The target is an Imm63 family immunity protein from Gordonia, or possibly one domain of it.

Target sequence: MTDTDGDPQSRLDGLKLRLNEAVRHFEQVAGEKVRRAELPGEFPDSPGGFLSVDPDGRYRFEIRERGEPTALIVSDRIDEVVLGVMSDVASSHAQSAALRHPDYESVNDARRLWFPRWSRLMHSLSPEWGRHTDREISEILKTYPFD

Starting binder sequence: MKKIIKKIYPLIEAYRLSFYITYLIEKIIEKVIEKGLSEKYLEILLKYVNQYVNGIIDEEEFEEKLEKLIKEVE

The predicted pose of the binder on its target:
């Protein structure tokens, strides 16, 4: 019987575990390595940001600016923080792949190349994350259609 | 100055820039406004955003340019 309402350190360990599992899964499905710089660090003074849990048990992705923390993602749910981090990872890898695509120079909107790959990567990680990404893409295109 | 900011935000949204890059962009805008700096800094910011979304620079180079610009507006 496991309870996720443990002390902040126990909850943070769980968040780190869930993120590490998602990263390994991403590397398997993408066939690409995720560099440490793409992820929050494991300690508070990490230059690219870090994961934390506040006294109320909320999960956080933070950055330190001049010794003061600034939260970039805050949620009561571990999955929302992991989704947010992995969505950025998948988007970055999809955009990088588009730069290497043979049609890159001829397409009038590079999002035609990388939105589908971003969706495929997120679906491979989780059907729910894939559906979330598809809704996000749909909302973006509603306001900012392809050129 | 308001005109330039209105050009930047659609690019953030249309190209779904990462949380970290969005934070850096908003920090630069905030500093320019708070200190009453020249709008040339916002023109430079818009230039970097356009370079990134058009694939002229990659994400790592974009981050470096934004971090340098933050130092200049500090």
């Amino acid at each position: 019987m496991t309870d996720t309402d443990g002390d902040p350190q126990s909850r943070l360990d769980g968040l780190k575990l869930r993120l590490n599992e998602a990263v390994r899964h991403f590397e398997q499905v993408a066939g690409e390595k995720v560099r440490r710089a793409e992820l929050p660090g494991e300690f508070p003074d990490s230059p690219g940001g870090f994961l934390s849990v506040d006294p109320d048990g909320r999960y956080r992705f933070e950055i330190r600016e001049r010794g003061e923390p600034t939260a970039l993602i805050v949620s009561d749910r571990i999955d929302e923080v992991v989704l947010g981090v992995m969505s950025d990872v998948a988007s970055s890898h999809a955009q990088s792949a588009a730069l290497r695509h043979p049609d890159y120079e001829s397409v009038n909107d590079a999002r035609r190349l990388w939105f589908p790959r971003w969706s495929r990567l997120m679906h491979s990680l989780s059907p729910e994350w894939g559906r979330h990404t598809d809704r996000e893409i749909s909302e973006i295109l509603k306001t900012y259609p392809f050129d | 100055m308001k005109k330039i900011i209105k050009k930047i935000y659609p690019l953030i949204e249309a190209y779904r820039l990462s949380f970290y890059i969005t934070y850096l962009i908003e920090k630069i805008i905030e500093k320019v406004i708070e200190k009453g700096l020249s709008e040339k800094y916002l023109e430079i910011l818009l230039k970097y955003v356009n370079q990134y979304v058009n694939g002229i620079i990659d994400e790592e180079e974009f981050e470096e340019k934004l971090e340098k610009l933050i130092k200049e507006v500090e």

All structures and binding outcomes described here are computed, and none has been measured.

## Trial 1: positions 13, 23 and 59

Carrying Glu13Val+Tyr23Ala+Glu59Gln, the binder is predicted to be essentially unchanged in binding relative to the parent sequence, meaning the best design so far. In helix 1, Val13 still touches target Tyr144 but cannot hydrogen-bond to it. In helix 2, Ala23 retains target Ile63 while giving up Thr70, Leu72 and a hydrogen bond to Glu65. Gln59, in helix 4, preserves the hydrogen bond to target Ser92. A new salt bridge from binder Lys27 to target Glu68 may offset the losses. The parent is kept.

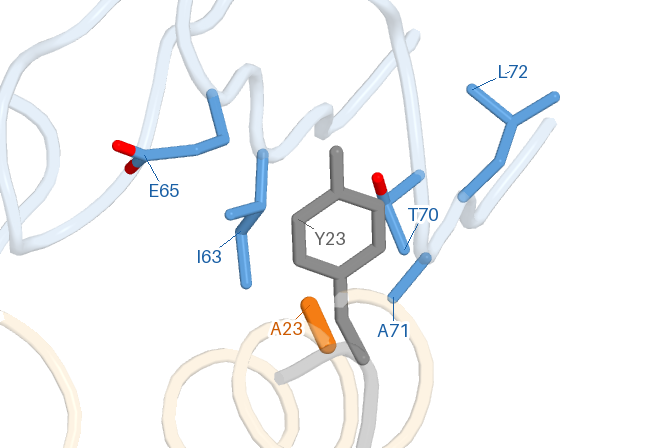
Tyr23Ala near target Ile63, Glu65, Thr70 and Leu72, with the old side chain gray, the new one orange and target residues blue. The close-ups each come from a single predicted structure, whose polar contacts are dashed; only those that persist from model to model count as bonds in the text.

## Trial 2: positions 14, 19 and 27

With Ala14Val+Phe19Ser+Lys27Arg, modelled association is strongly disfavored relative to the parent, and no reliable pose emerges. In the parent, Phe19 of helix 2 rests against target Ile73, Gly84 and Asp88, a space that small, polar serine would fill poorly. Valine might also crowd target Tyr144, which Ala14 touches, whereas arginine retains the charge that pairs Lys27 with target Glu65.

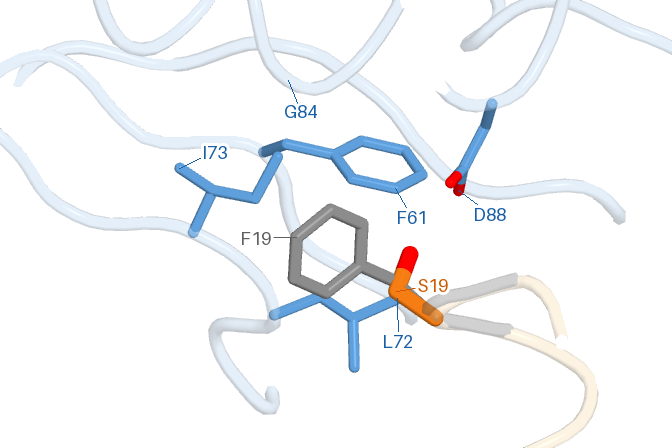
Phe19Ser, overlaid on the parent pose, near target Ile73, Gly84 and Asp88.

## Trial 3: positions 16 and 31

The Arg16Gly+Lys31Tyr variant shows much poorer predicted binding and cannot be placed with confidence. Arg16, in the loop between helices 1 and 2, normally forms salt bridges with target Asp88 and Glu136, hydrogen-bonds to Ser87 and lies against Trp118 and Ile140. Glycine can do none of this. Since binder Lys31 has no stable contact, losing the arginine is the likelier cause.

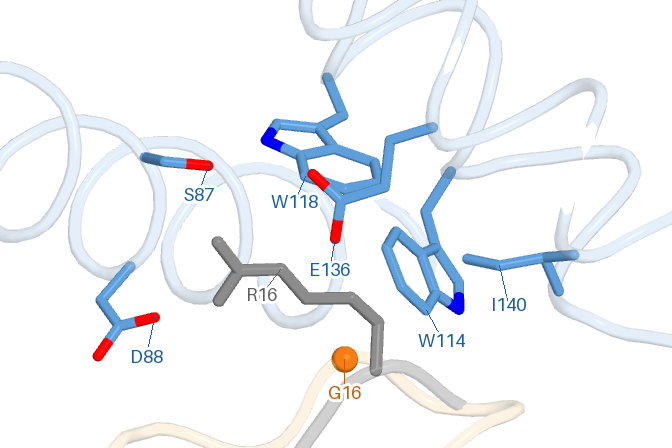
Arg16Gly, overlaid on the parent pose, among target Ser87, Asp88, Trp118, Glu136 and Ile140.

## Trial 4: positions 13, 23 and 27

With Glu13Asp+Tyr23His+Lys27Arg, the modelled complex seems more loosely bound. Asp13 maintains both interactions with target Tyr144, but His23 loses target Ile63 and the hydrogen bond to Glu65. Arg27 keeps the salt bridge to target Glu65 while approaching the positive Arg66, and binder Glu30 now lies near that same glutamate. These like-charge pairs may contribute to the decline.

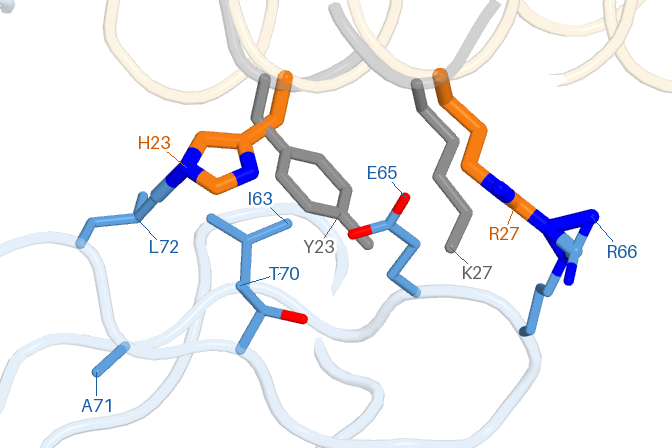
Tyr23His and Lys27Arg beside target Ile63, Glu65, Arg66, Thr70 and Leu72.

## Trial 5: positions 15 and 54

Predicted affinity after Tyr15Phe+Asn54Asp stands far below that of the parent, with no dependable pose. Tyr15 of helix 1 lies against target Arg111, and Asn54 of helix 3 makes a backbone hydrogen bond with target Tyr104. Both interactions could in principle survive the removal of a hydroxyl and the addition of a charge, so the contacts do not explain the loss.

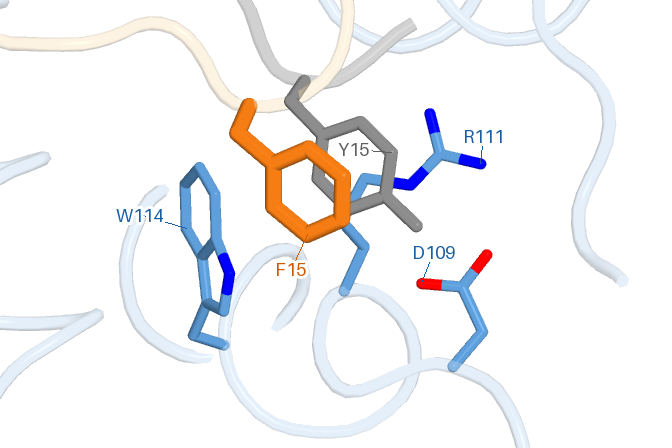
Tyr15Phe near target Asp109, Arg111 and Trp114.

## Trial 6: positions 16 and 52

With Arg16Trp+Tyr52Gly, the binder is expected to bind far less tightly, and its placement is uncertain. Tryptophan offers bulk but no charge for target Asp88 and Glu136. Glycine removes the hydrogen bond from Tyr52 to target Gln95 and may also destabilize helix 3.

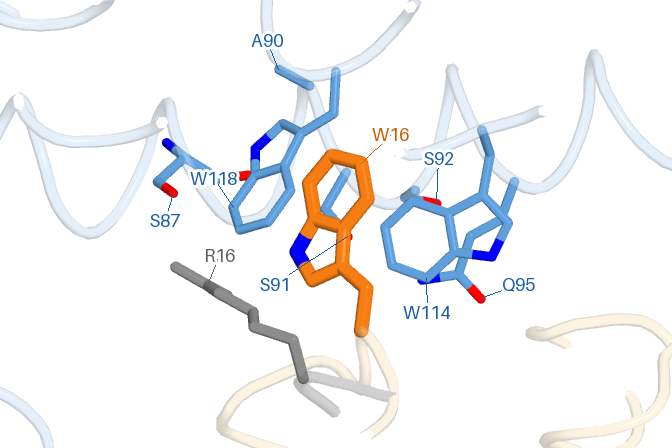
Arg16Trp, overlaid on the parent pose, near target Ser87, Ser91, Trp114 and Trp118.

## Trial 7: positions 16, 18 and 74

Carrying Arg16Ala+Ser18Asp+Glu74Lys, the binder is severely impaired in predicted binding and finds no convincing pose. Each substitution could upset the electrostatics. Ala16 forfeits the arginine's salt bridges, Asp18 puts an acid where serine touches target Asp88, and Lys74 reverses the terminal charge that pairs with target Arg66.

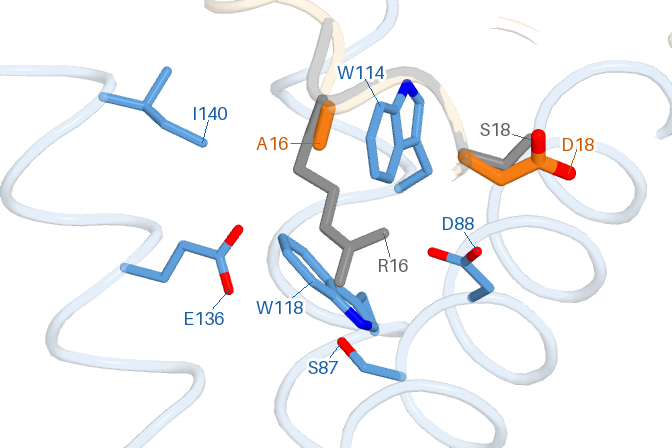
Arg16Ala and Ser18Asp, overlaid on the parent pose, near target Ser87, Asp88 and Glu136.

## Trial 8: positions 16 and 19

For the binder carrying Arg16Lys+Phe19Tyr, computed association is heavily disfavored, and the pose is unresolved. Lysine retains the charge but lacks the branched guanidinium group that can engage target Ser87, Asp88 and Glu136 together. Tyrosine brings a hydroxyl into the largely nonpolar site by target Ile73. Either change could be responsible.

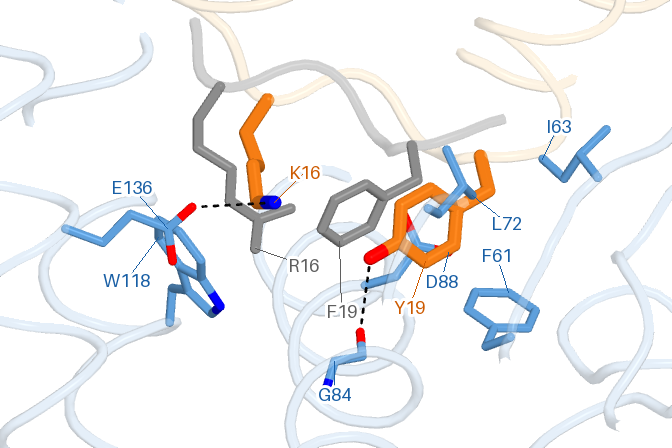
Arg16Lys and Phe19Tyr among target Phe61, Leu72, Asp88, Trp118 and Glu136.

## Trial 9: positions 16 and 55

The Arg16Glu+Gly55Lys variant shows far poorer modelled binding, without a trustworthy pose. Glutamate would presumably be repelled by target Asp88 and Glu136. Lysine also adds a long side chain to a loop where Gly55 only grazes target Leu99 and Tyr104.

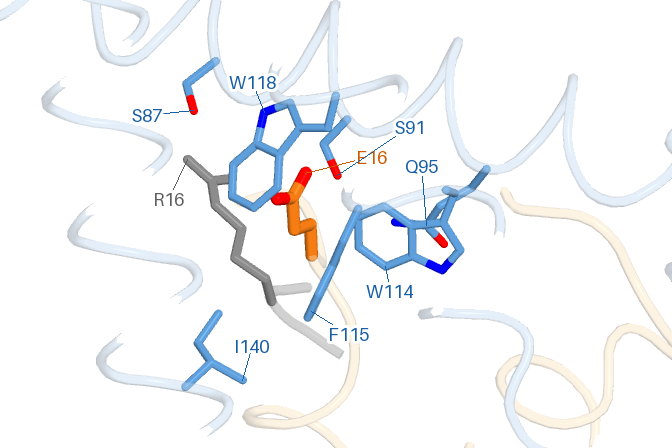
Arg16Glu, overlaid on the parent pose, near target Ser87, Trp118 and Ile140.

## Trial 10: positions 13, 16 and 23

With Glu13Arg+Arg16Met+Tyr23Ala, the predicted complex seems much more loosely bound and has no well-defined arrangement. Methionine could cover target Trp118 and Ile140 but cannot form salt bridges. Ala23 was tolerated in trial 1, which points toward Met16 or the charge reversal at position 13, beside target Tyr144.

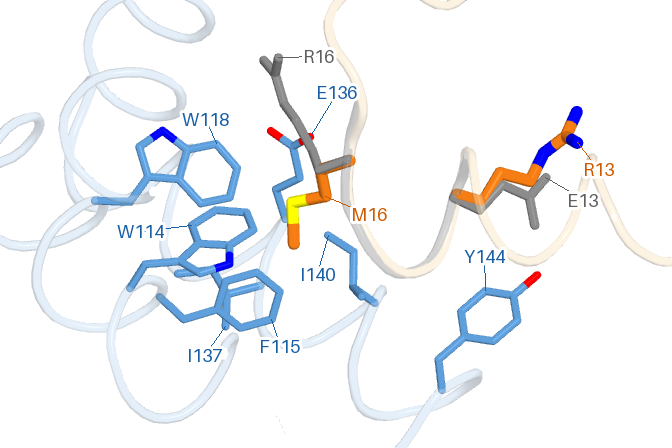
Arg16Met and Glu13Arg, overlaid on the parent pose, near target Trp118, Glu136, Ile140 and Tyr144.

## Trial 11: positions 10, 13 and 19

Computed affinity after Pro10Phe+Glu13Met+Phe19Leu falls far below that of the parent, again without a reliable pose. The first two substitutions alter residues that lie against target Tyr144, adding bulk and removing a hydrogen bond. Leucine remains hydrophobic but may be too short to reach target Ile73 and Gly84.

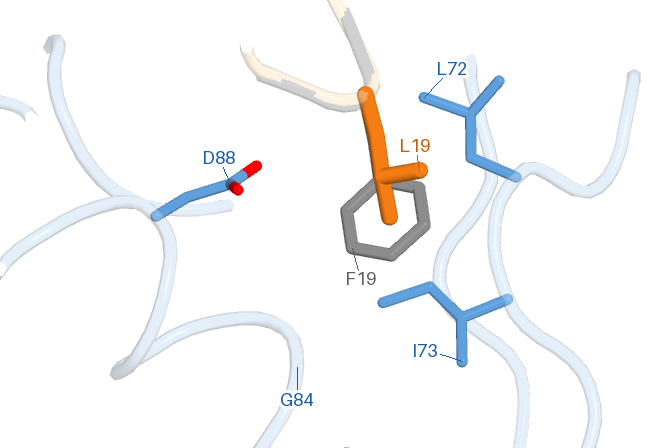
Phe19Leu, overlaid on the parent pose, near target Leu72, Ile73, Gly84 and Asp88.

## Trial 12: positions 18 and 59

With Ser18Pro+Glu59Gln, the binder is expected to bind much more tightly, and this variant becomes the parent sequence. The pose shifts. Whereas Ser18 touches target Asp88, Pro18 lies against Ser92 and Gln95, and Gln59 hydrogen-bonds to the backbone of target Ser92 as well as its side chain. Binder Tyr9 and Glu13 gain contacts with target Arg66, and binder Tyr15 with target Gln95. In exchange, binder Arg16 releases target Ser87, and binder Phe19 leaves target Ile73 and Gly84.

Proline may stiffen the loop in a shape suited to binding. Gln59 brought no evident gain in trial 1, which hints at the proline, although neither substitution is tested alone.

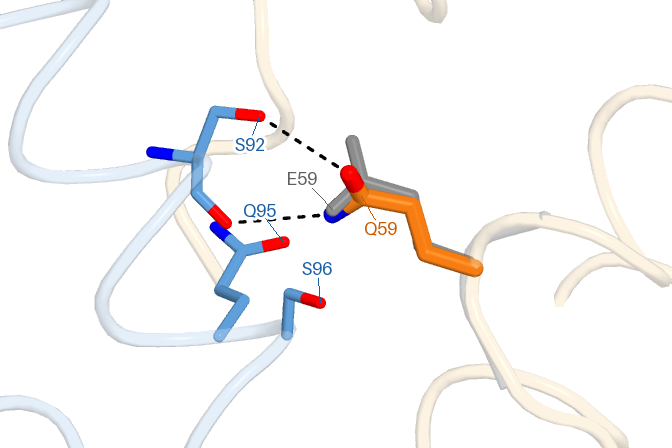
Glu59Gln near target Ser92, Gln95 and Ser96, with the previous binder overlaid on the new pose.

## Trial 13: positions 17, 26 and 59

Carrying Leu17Ser+Glu26Gln+Gln59Tyr, the binder is greatly impaired in modelled binding relative to its new parent. Ser17 loses the leucine's light touch on target Asp88 and Gln95. In helix 2, Gln26 gives up a salt bridge to target Arg64 and hydrogen bonds to the backbone of Arg66 and Gly67. Tyr59 merely brushes target Ala37 and Ser92, without glutamine's hydrogen bonds. The pose shifts, and the lost polar interactions plausibly outweigh the return of binder Arg16 to target Ser87.

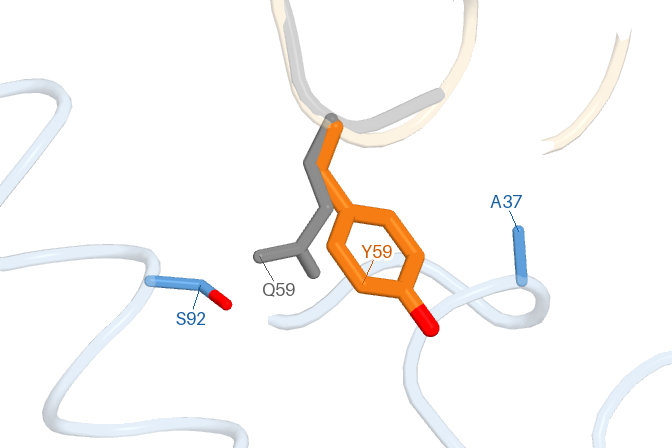
Gln59Tyr near target Ala37 and Ser92, with the parent overlaid on the new pose.

## Trial 14: positions 19, 31 and 63

For the binder carrying Phe19Met+Lys31Arg+Glu63Arg, predicted association is favored over the parent, and all three substitutions are carried forward. Met19 keeps target Phe61, Leu72 and Asp88, leaves Ile63, and reaches Ile73 and Gly84, perhaps because its flexible chain follows the surface better than a ring. Arg31 forms a salt bridge with target Glu65, where lysine had no lasting contact. In helix 4, Arg63 trades the glutamate's salt bridge with target Arg35 for a hydrogen bond to the backbone of Ala37.

The pose moves again, returning binder Arg16 to target Ser87 and binder Pro18 to target Asp88, while the contacts that binder Tyr9, Glu13 and Tyr15 gained in trial 12 disappear. The improvement cannot be assigned to one substitution.

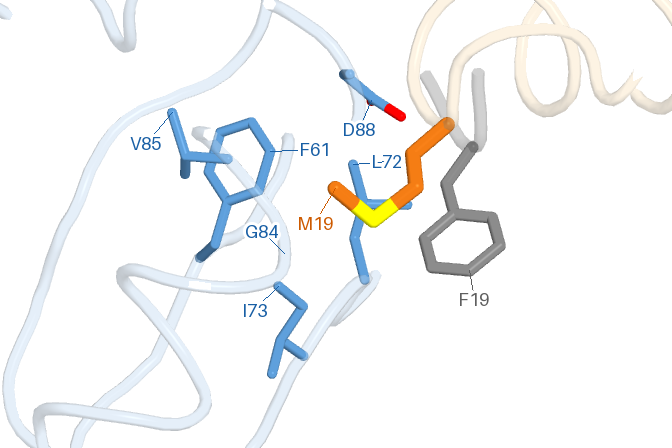
Phe19Met among target Phe61, Leu72, Ile73, Gly84 and Asp88, with the previous binder overlaid on the new pose.

## Trial 15: positions 25 and 60

The Ile25Val+Glu60Asp variant shows about the same predicted binding, so the parent stands. Neither residue at position 25 engages the target steadily, and in helix 4 the shorter Asp60 still forms the salt bridge with target Arg35.

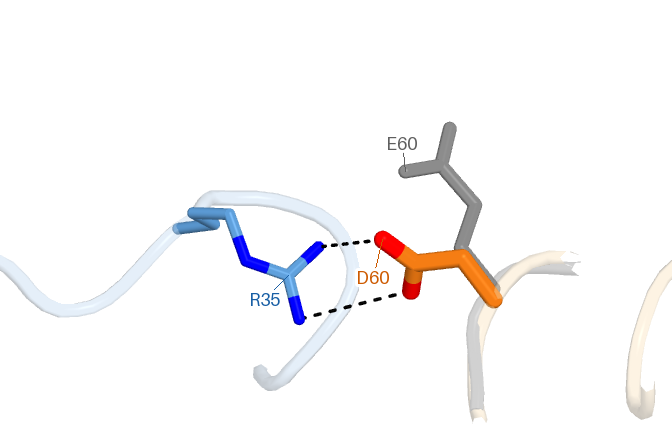
Glu60Asp beside target Arg35.

## Trial 16: positions 20, 27 and 62

With Tyr20Ile+Lys27Arg+Phe62Leu, the modelled complex seems about as tightly bound, and the parent is retained. In helix 2, Ile20 keeps target Gly48 and exchanges Pro47 and Ile63 for Phe61, apparently a comparable hydrophobic fit. Arg27 forms salt bridges with target Glu65 and Glu68, where lysine scarcely reaches Glu65, yet no net gain follows. Position 62 has no stable contact before or after.

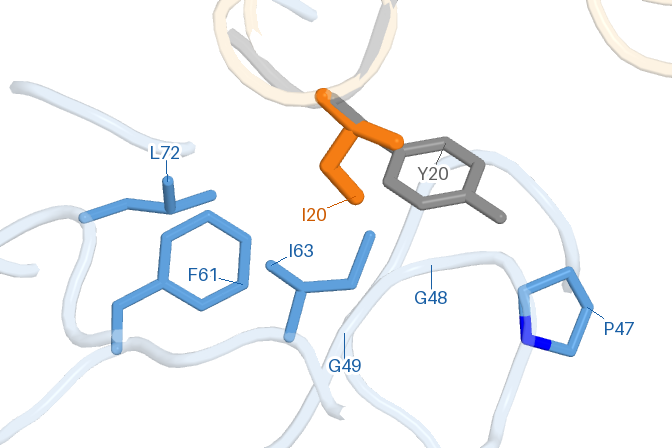
Tyr20Ile near target Pro47, Gly48, Phe61 and Ile63.

## Trial 17: positions 23 and 27

Predicted affinity after Tyr23Ala+Lys27Arg stands below that of the parent. Ala23 retains target Ile63 but loses Thr70 and the hydrogen bond to Glu65. Arg27 adds a salt bridge to target Glu68 and hydrogen bonds to Thr70 and the nearby backbone, which seem not to compensate. Because Ala23 was tolerated in trial 1, the tyrosine's value probably depends on the surrounding sequence.

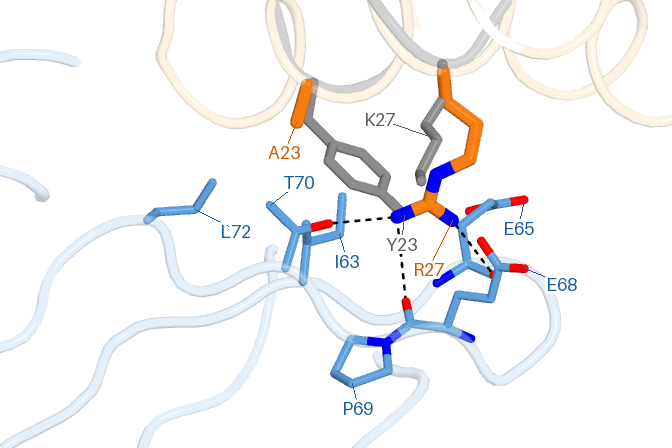
Tyr23Ala and Lys27Arg near target Ile63, Glu65, Glu68 and Thr70.

## Trial 18: positions 10 and 60

With Pro10Gly+Glu60Asp, the binder is expected to bind about as tightly, and the parent is kept. Gly10 loses most of proline's contact with target Tyr144 at little apparent cost, while Asp60 again preserves the salt bridge to target Arg35.

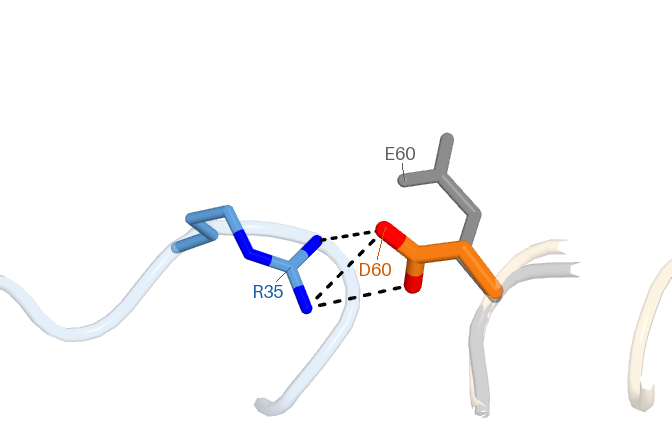
Glu60Asp next to target Arg35.

## What the target favors

The best design is that of trial 14, which carries Ser18Pro+Phe19Met+Lys31Arg+Glu59Gln+Glu63Arg. It has a confidently modelled interface and is predicted to bind far better than the starting binder.

Final binder sequence: MKKIIKKIYPLIEAYRLPMYITYLIEKIIERVIEKGLSEKYLEILLKYVNQYVNGIIDQEEFREKLEKLIKEVE

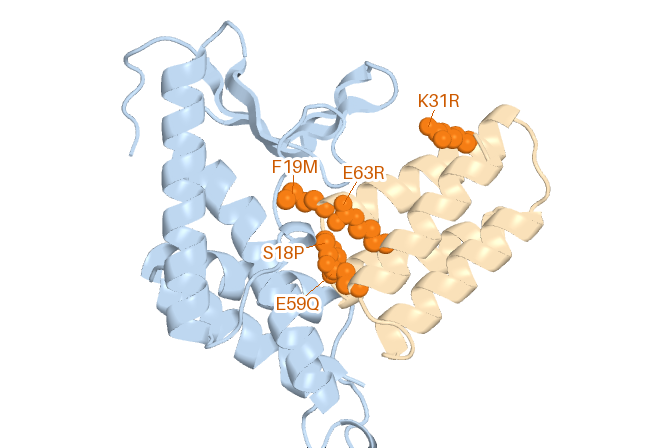
The final complex, with the target pale blue, the binder pale orange and side chains that differ from the start as orange spheres.

The predictions favor an interface centered on the loop after binder helix 1 and the start of helix 2. Position 16 appears to need arginine, whose charge meets target Asp88 and Glu136 and whose long side chain lies against Trp118 and Ile140. Every replacement, even lysine, accompanies a large predicted loss, though always alongside other substitutions. The best-ranked combination has proline at 18 and flexible, hydrophobic methionine at 19, against target Phe61, Leu72, Ile73 and Gly84. Position 20 accepts tyrosine or isoleucine, and tyrosine is the safer choice at 23.

Around this center, the models favor a hydrogen-bonding glutamine at 59 for target Ser92, arginines at 31 and 63 for target Glu65 and the Ala37 backbone, and either acid at 60 for target Arg35. Binder Tyr15 and Asn54 are best left in place, since changing them together is predicted to be very costly, whereas positions 10, 25 and 62 tolerate smaller residues. The predictions argue against serine, tyrosine or leucine at 19, against placing like charges near target Asp88 or Arg66, and against assuming that added salt bridges, such as those of binder Arg27, will strengthen binding.